The target is a surface-adhesin protein E-like domain-containing protein from Cyanophyceae, possibly a single domain of it: MQGLRDLRLRRLISTLGATTLFVGLLGGAGLSQDAWVRLLTDDDNEIWYVNPNSIQRNGPIRFFWVYRDASANRPILVERGRNAYGMTAYLSADCRSGAVRIRAAEFFDENSTLVTKLAPGDRGPAGNAFRGHPVAQAVARYVCDR

The starting design is a 77-residue minibinder: MSIKEGILAELIFFIGLYGKSPSGSEDLTAEEFMEELDELIAAGASIEAIFELFLRLSPEERRRAIEELLREVREEQ

Structures and outcomes here all come from prediction, and none has been measured experimentally.

The site is a largely hydrophobic face of the target's strands, including W48, L91, I102, F107 and L118, bordered by a loop running from P120 to H133. The binder's first helix lies across it, presenting I12, F13 and F14. Its third helix meets the target loop through I47 and F51, and its fourth reaches target E79 through L70 and R74. Every swap is in the binder, and each variant is compared with the incumbent, the best design up to that point.

## Variant 1: positions 5, 12 and 51

E5V/I12Q/F51W underperforms the starting design in silico by a wide margin, and the model cannot place it reliably. In the incumbent, E5 hydrogen-bonds to the backbone of target A119, I12 rests against target F107, and F51 meets target F130. A polar glutamine may suit the aromatic surface at F107 poorly, but any of the swaps could be responsible.

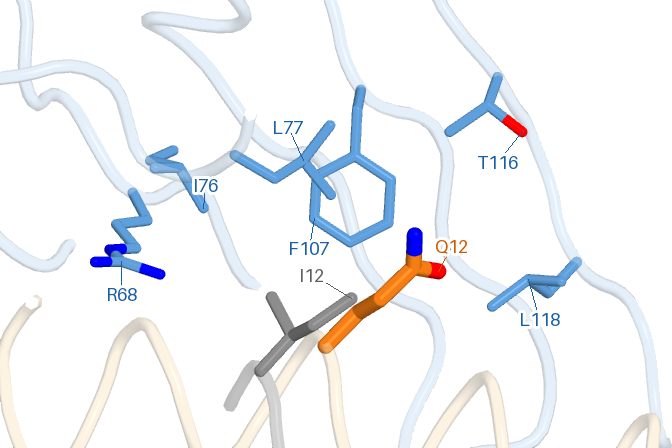
I12Q near target R68, F107 and L118, with the old side chain gray, the new one orange and target residues blue. In every panel, a dashed line is a polar contact in that particular model; the text goes by what most predictions agree on, which may be fewer bonds.

## Variant 2: positions 19, 48 and 70

G19F/E48D/L70D also underperforms severely, with no dependable binding geometry. Loop residue G19 and third-helix E48 only graze the target in the incumbent, whereas L70 leans on target E79. An aspartate there would put like charges together, and phenylalanine at 19 may restrict a turn that glycine allows. Both explanations are inferences.

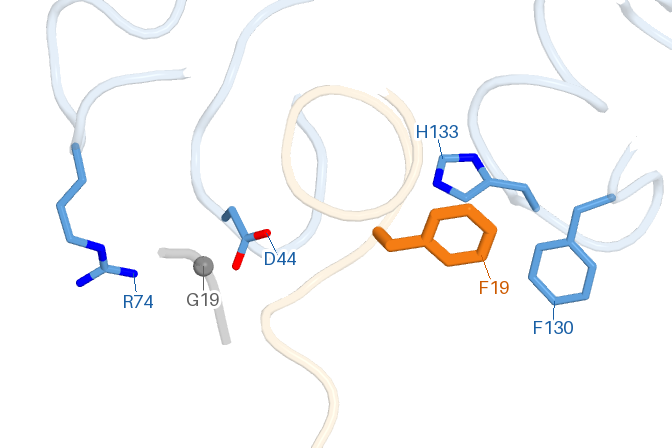
G19F laid onto the earlier design's pose, near target D44, R74 and H133.

## Variant 3: positions 6, 8 and 48

G6Y/L8V/E48Y underperforms in silico. Y6 spreads over target P120, R123, G124 and P125, where glycine hardly made contact. V8 still reaches target L118, and Y48 stays peripheral. However, binder I7 and I47 both lose target P125, and E5 loses P120. The tyrosine at 6 may be propping its neighbours away from the loop.

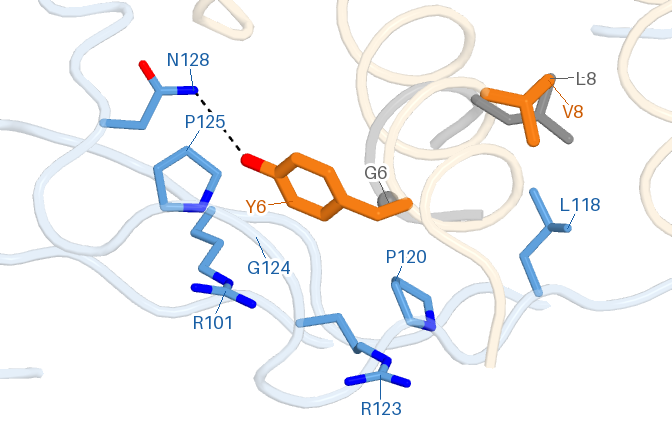
G6Y and L8V beside target L118, P120 and P125.

## Variant 4: positions 17, 18 and 49

L17I/Y18H/A49E performs about level with the incumbent, which is kept. In the loop after the first helix, I17 finds target V135, while H18 gives up the tyrosine's contacts with target R74 and P75. Position 49 has no lasting contact in either form. The tyrosine looks dispensable, unless the gain at 17 offsets its loss.

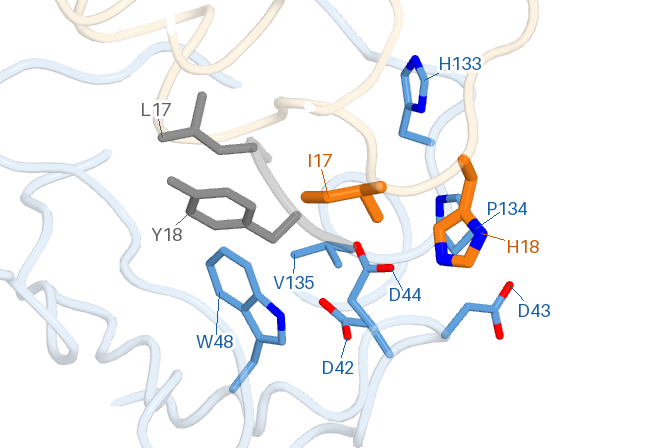
Y18H and L17I near target D44, H133 and V135, with the old binder laid onto the new pose.

## Variant 5: positions 10 and 18

E10W/Y18G outperforms in silico and becomes the incumbent. E10 merely lay against target I102. W10 keeps that contact, adds G127 and hydrogen-bonds to the backbone of V100. G18 leaves target R74 and P75 and sits loosely near D42 to D44, while binder F14 loses target H133. Replacing an acid with a hydrogen-bond donor beside hydrophobic I102 plausibly helps, though the glycine may share the credit.

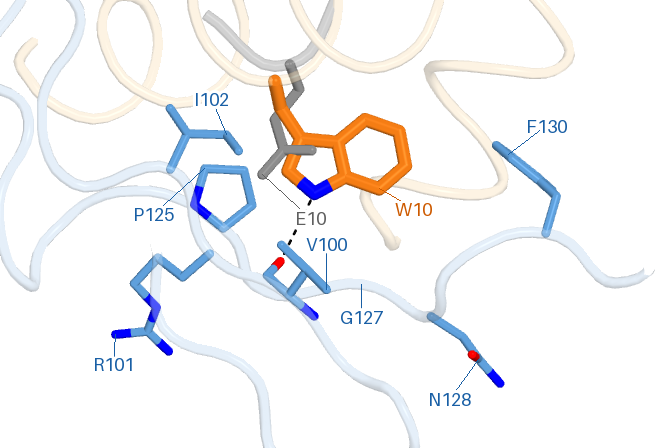
E10W among target V100, I102 and G127.

## Variant 6: positions 19 and 48

G19K/E48K underperforms the new incumbent. K19 forms a salt bridge with target D44, but K48 loses the glutamate's contact with G127 and its hydrogen bond to the backbone of N128. Binder W10 shifts its hydrogen bond from target V100 to P125, and F14 leaves V100. An exposed salt bridge seems too little to make up for these changes.

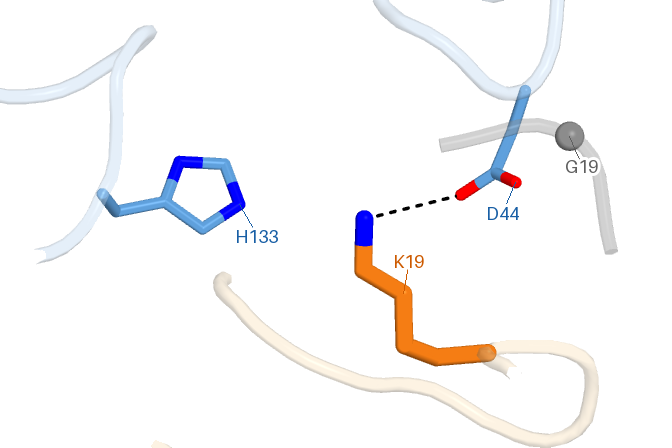
G19K near target D44 and H133, with the old binder laid onto the new pose.

## Variant 7: positions 5, 7 and 18

E5M/I7Y/G18H likewise underperforms in silico. M5 covers target L118 to P120 as glutamate did, without the hydrogen bond to A119. Y7 stays on target P125, and H18 reaches target R74. Again W10 switches from target V100 to P125 and F14 loses V100, suggesting that the first helix sits differently with these larger side chains.

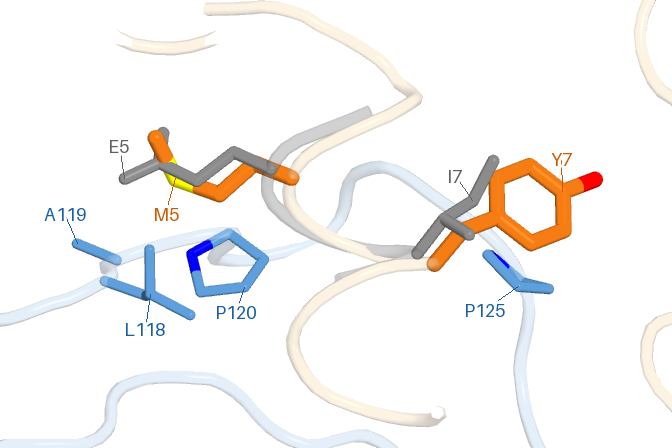
E5M and I7Y against target L118, A119, P120 and P125.

## Variant 8: positions 6, 48 and 59

G6R/E48D/P59S underperforms by a large margin. R6 only brushes the target loop, where it may be repelled by R123. The shorter D48 loses the hydrogen bond to target N128, and S59, in the fourth helix, makes no stable contact. Binder A9 also comes away from target I102, and E5 from A119 and P120. As with tyrosine, bulk at 6 may lift the helix.

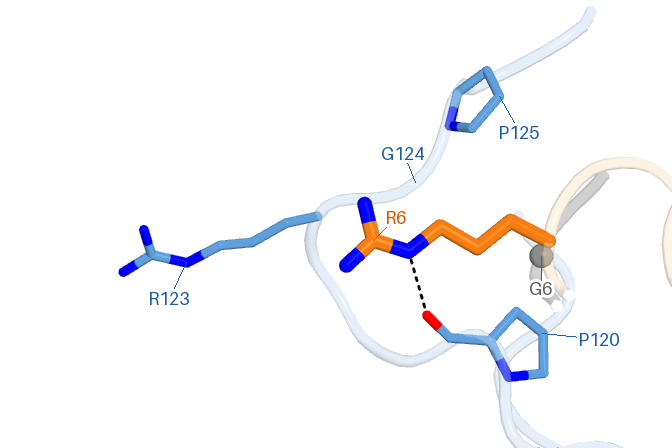
G6R beside target P120, R123 and P125.

## Variant 9: positions 5, 8 and 10

E5A/L8I/W10Q outperforms in silico and takes over as incumbent, with G18 carried forward. Q10 hydrogen-bonds to the target backbone at both V100 and G127 and lies against A126. Its amide can donate and accept hydrogen bonds, which suits exposed backbone. I8 retains target L118, while A5 gives up most of the glutamate's contact.

Binder I3 gains target G124 and P125, and F13 trades V66, M87 and A89 for A136. Glutamine is an appealing explanation for the improvement, but it is not tested alone.

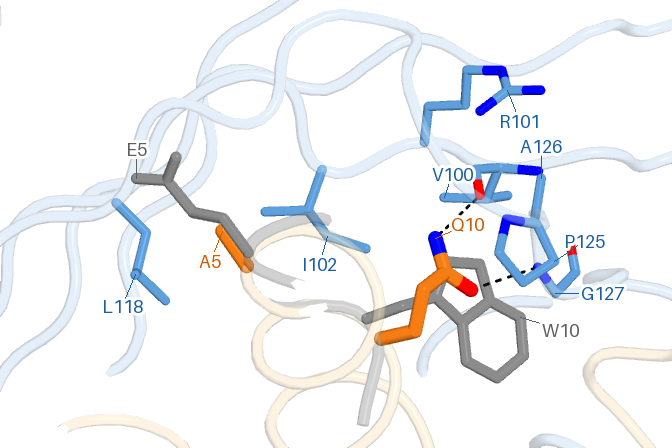
W10Q and E5A with target V100, L118, A126 and G127.

## Variant 10: positions 14 and 17

F14Y/L17R underperforms heavily. F14 nestles among target V100, G127, N128, H133 and A136, whereas Y14 keeps only H133. R17 exchanges leucine's hydrophobic contact with target I76 for a backbone hydrogen bond to D44. Binder Q10 loses its bond to G127, and I3 leaves the target loop. The pocket may have little room for an added hydroxyl.

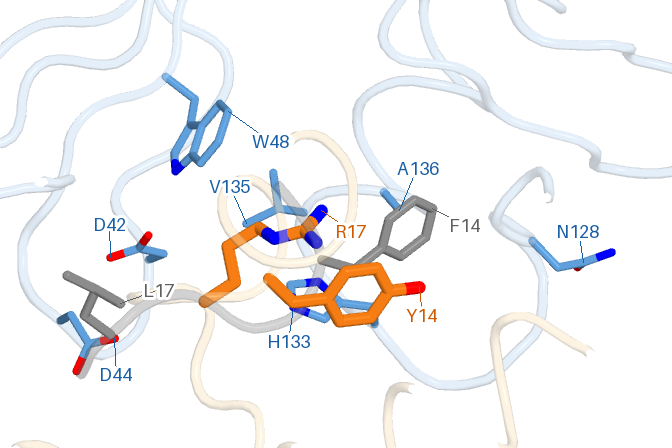
F14Y and L17R near target D44, H133 and A136.

## Variant 11: positions 7 and 67

With I7V/E67Y, the design underperforms in silico. The shorter V7 scarcely reaches target P125, and Y67, in the fourth helix, loses the glutamate's contact with V78. Binder I3 also leaves P125, and F51 leaves G127 and H133. Isoleucine's extra carbon may help hold the proline, although the swap at 67 could matter as much.

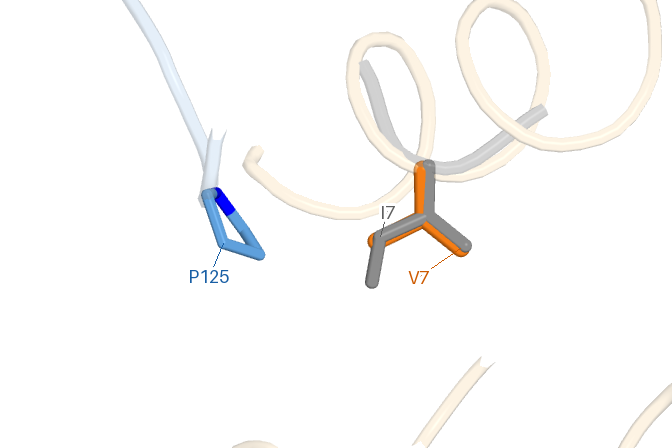
I7V next to target P125.

## Variant 12: positions 14 and 70

F14L/L70F falls far behind, underperforming the incumbent. L14 retains only a glancing contact with target H133. F70 adds target T116 and L118 to leucine's L77 and E79, but binder F13 loses A136 and Q10 loses A126. Leucine probably fills the pocket at 14 less well than a flat ring, and the wider contact at 70 does not rescue the design.

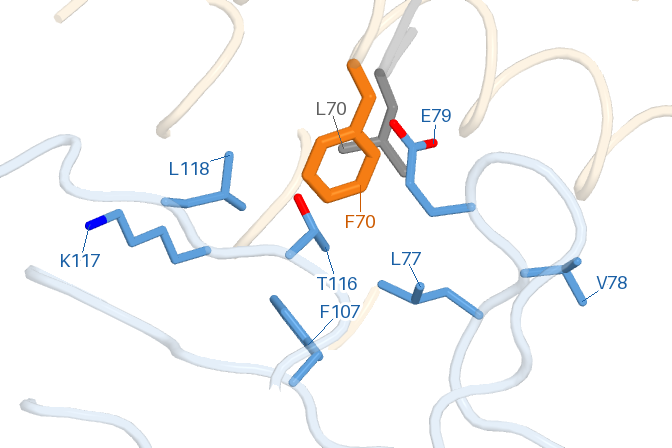
L70F among target L77, E79, T116 and L118.

## Variant 13: positions 3 and 51

I3F/F51N roughly matches the incumbent in silico and is not adopted. F3 covers target G124 and P125 just as isoleucine does. N51 lets go of target G127 and H133, while Q10 gains a hydrogen bond to the backbone of P125 and F14 a backbone bond to H133. The ring at 51 appears replaceable, at least in this combination.

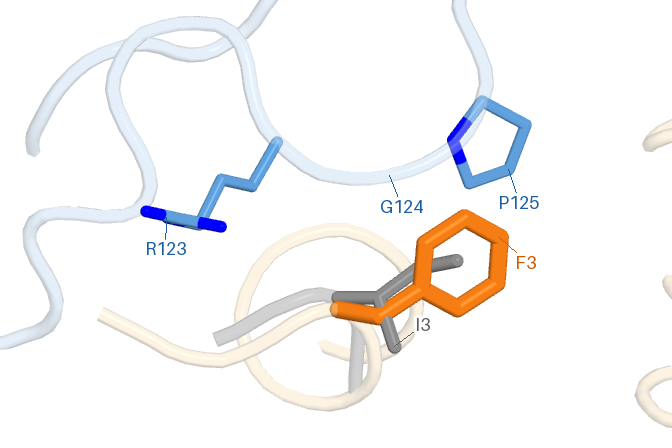
I3F over target R123, G124 and P125.

## Variant 14: positions 10, 17 and 51

Q10F/L17I/F51L underperforms. F10 touches target I102, P125 and G127, but its ring cannot make glutamine's hydrogen bonds. I17 loses target I76, and L51 only skims A129. Since both improvements put a hydrogen-bond donor at 10, that ability probably matters more there than hydrophobic bulk.

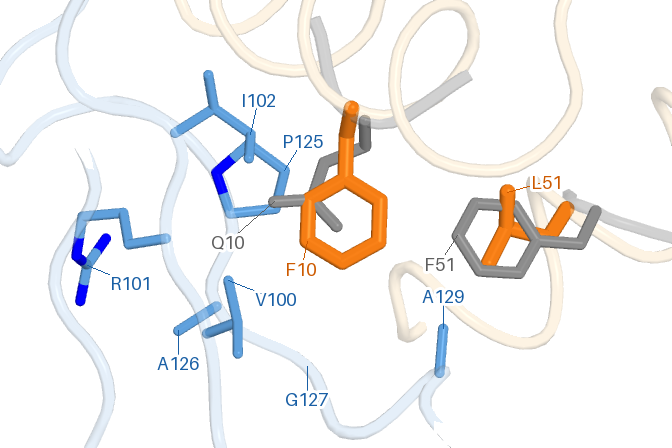
Q10F and F51L near target I102, P125, G127 and A129.

## Variant 15: positions 12 and 14

I12M/F14Y underperforms in silico. M12 preserves the backbone hydrogen bond to target R68 and the contacts with I76 and F107, and adds L77. Y14 holds target H133 and A136 but loses V100, G127 and N128. As in the earlier Y14 variant, Q10 loses its bond to G127, which points to the tyrosine as the likelier cause.

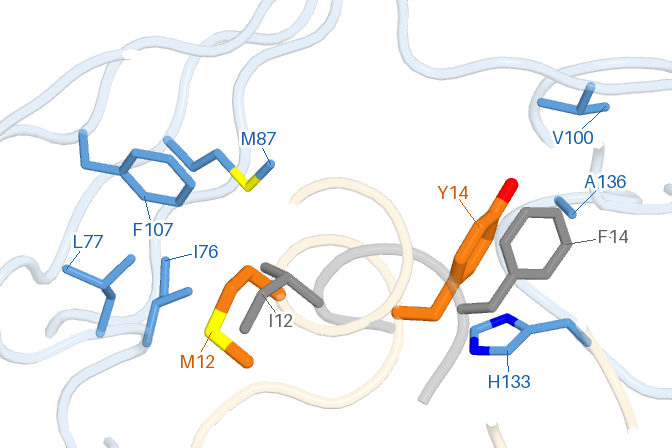
F14Y and I12M with target L77, F107, H133 and A136.

## Variant 16: positions 51 and 63

F51L/R63M also underperforms the incumbent. In the fourth helix, M63 extends arginine's contact with target V78 to P75 and L77. L51 loses target G127 and H133, Q10 loses A126 and its bond to G127, and I3 leaves P125. A looser hold on the loop may be the cause, but the contacts do not explain why N51 is tolerated and L51 perhaps is not.

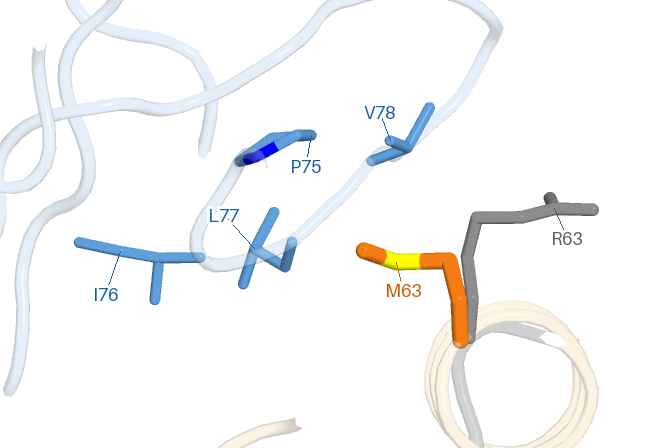
R63M along target P75, L77 and V78.

## Variant 17: positions 14, 70 and 74

F14M/L70P/R74T underperforms drastically in silico, and the model finds no convincing placement. The swaps remove the ring at 14 and introduce a proline likely to distort the fourth helix. They also remove binder R74, which forms a salt bridge with target E79 and hydrogen-bonds to T116 and the backbone of K117. Any of these could be decisive.

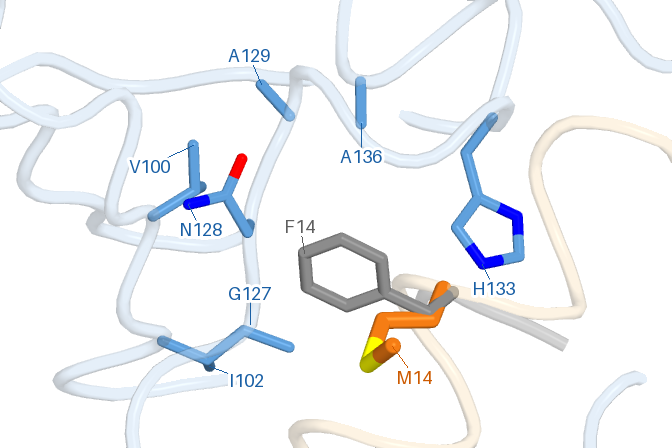
F14M with target V100, G127, H133 and A136.

## What the target wants

The best design is variant 9, which carries E5A/L8I/E10Q/Y18G relative to the start. It far outperforms the starting design in silico, and its interface is predicted with confidence: MSIKAGIIAQLIFFIGLGGKSPSGSEDLTAEEFMEELDELIAAGASIEAIFELFLRLSPEERRRAIEELLREVREEQ

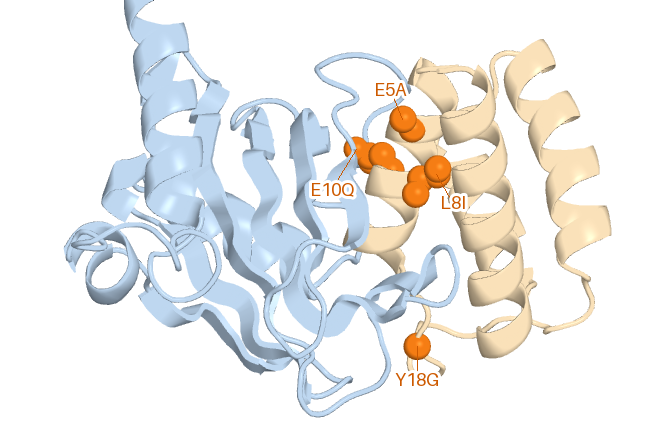
The final complex, with the target pale blue, the binder pale orange and side chains that differ from the start as orange spheres.

The predictions favor a first helix that carries the interface with hydrophobic side chains: I8 on target L118, I12 on I76 and F107, and F13 on W48, L91, I102 and A136. They favor phenylalanine at 14, since every variant with tyrosine, leucine or methionine there underperforms. Position 10 does best with a polar side chain, glutamine, that can bond to the target backbone at V100 and G127.

Along the target loop, the models favor hydrophobic cover of P125 from binder positions 3, 7 and 47, with small residues at 5 and 6. Glycine serves at 18 and 19, and no replacement of E48 helps. On the fourth helix, they favor keeping L70 and R74 against target E79.

The changes to avoid are bulk at 6, an acid or proline at 70, and added peripheral contacts that come at the expense of the hold on P125 to G127. Because every variant combines swaps, these preferences for single positions remain inferences.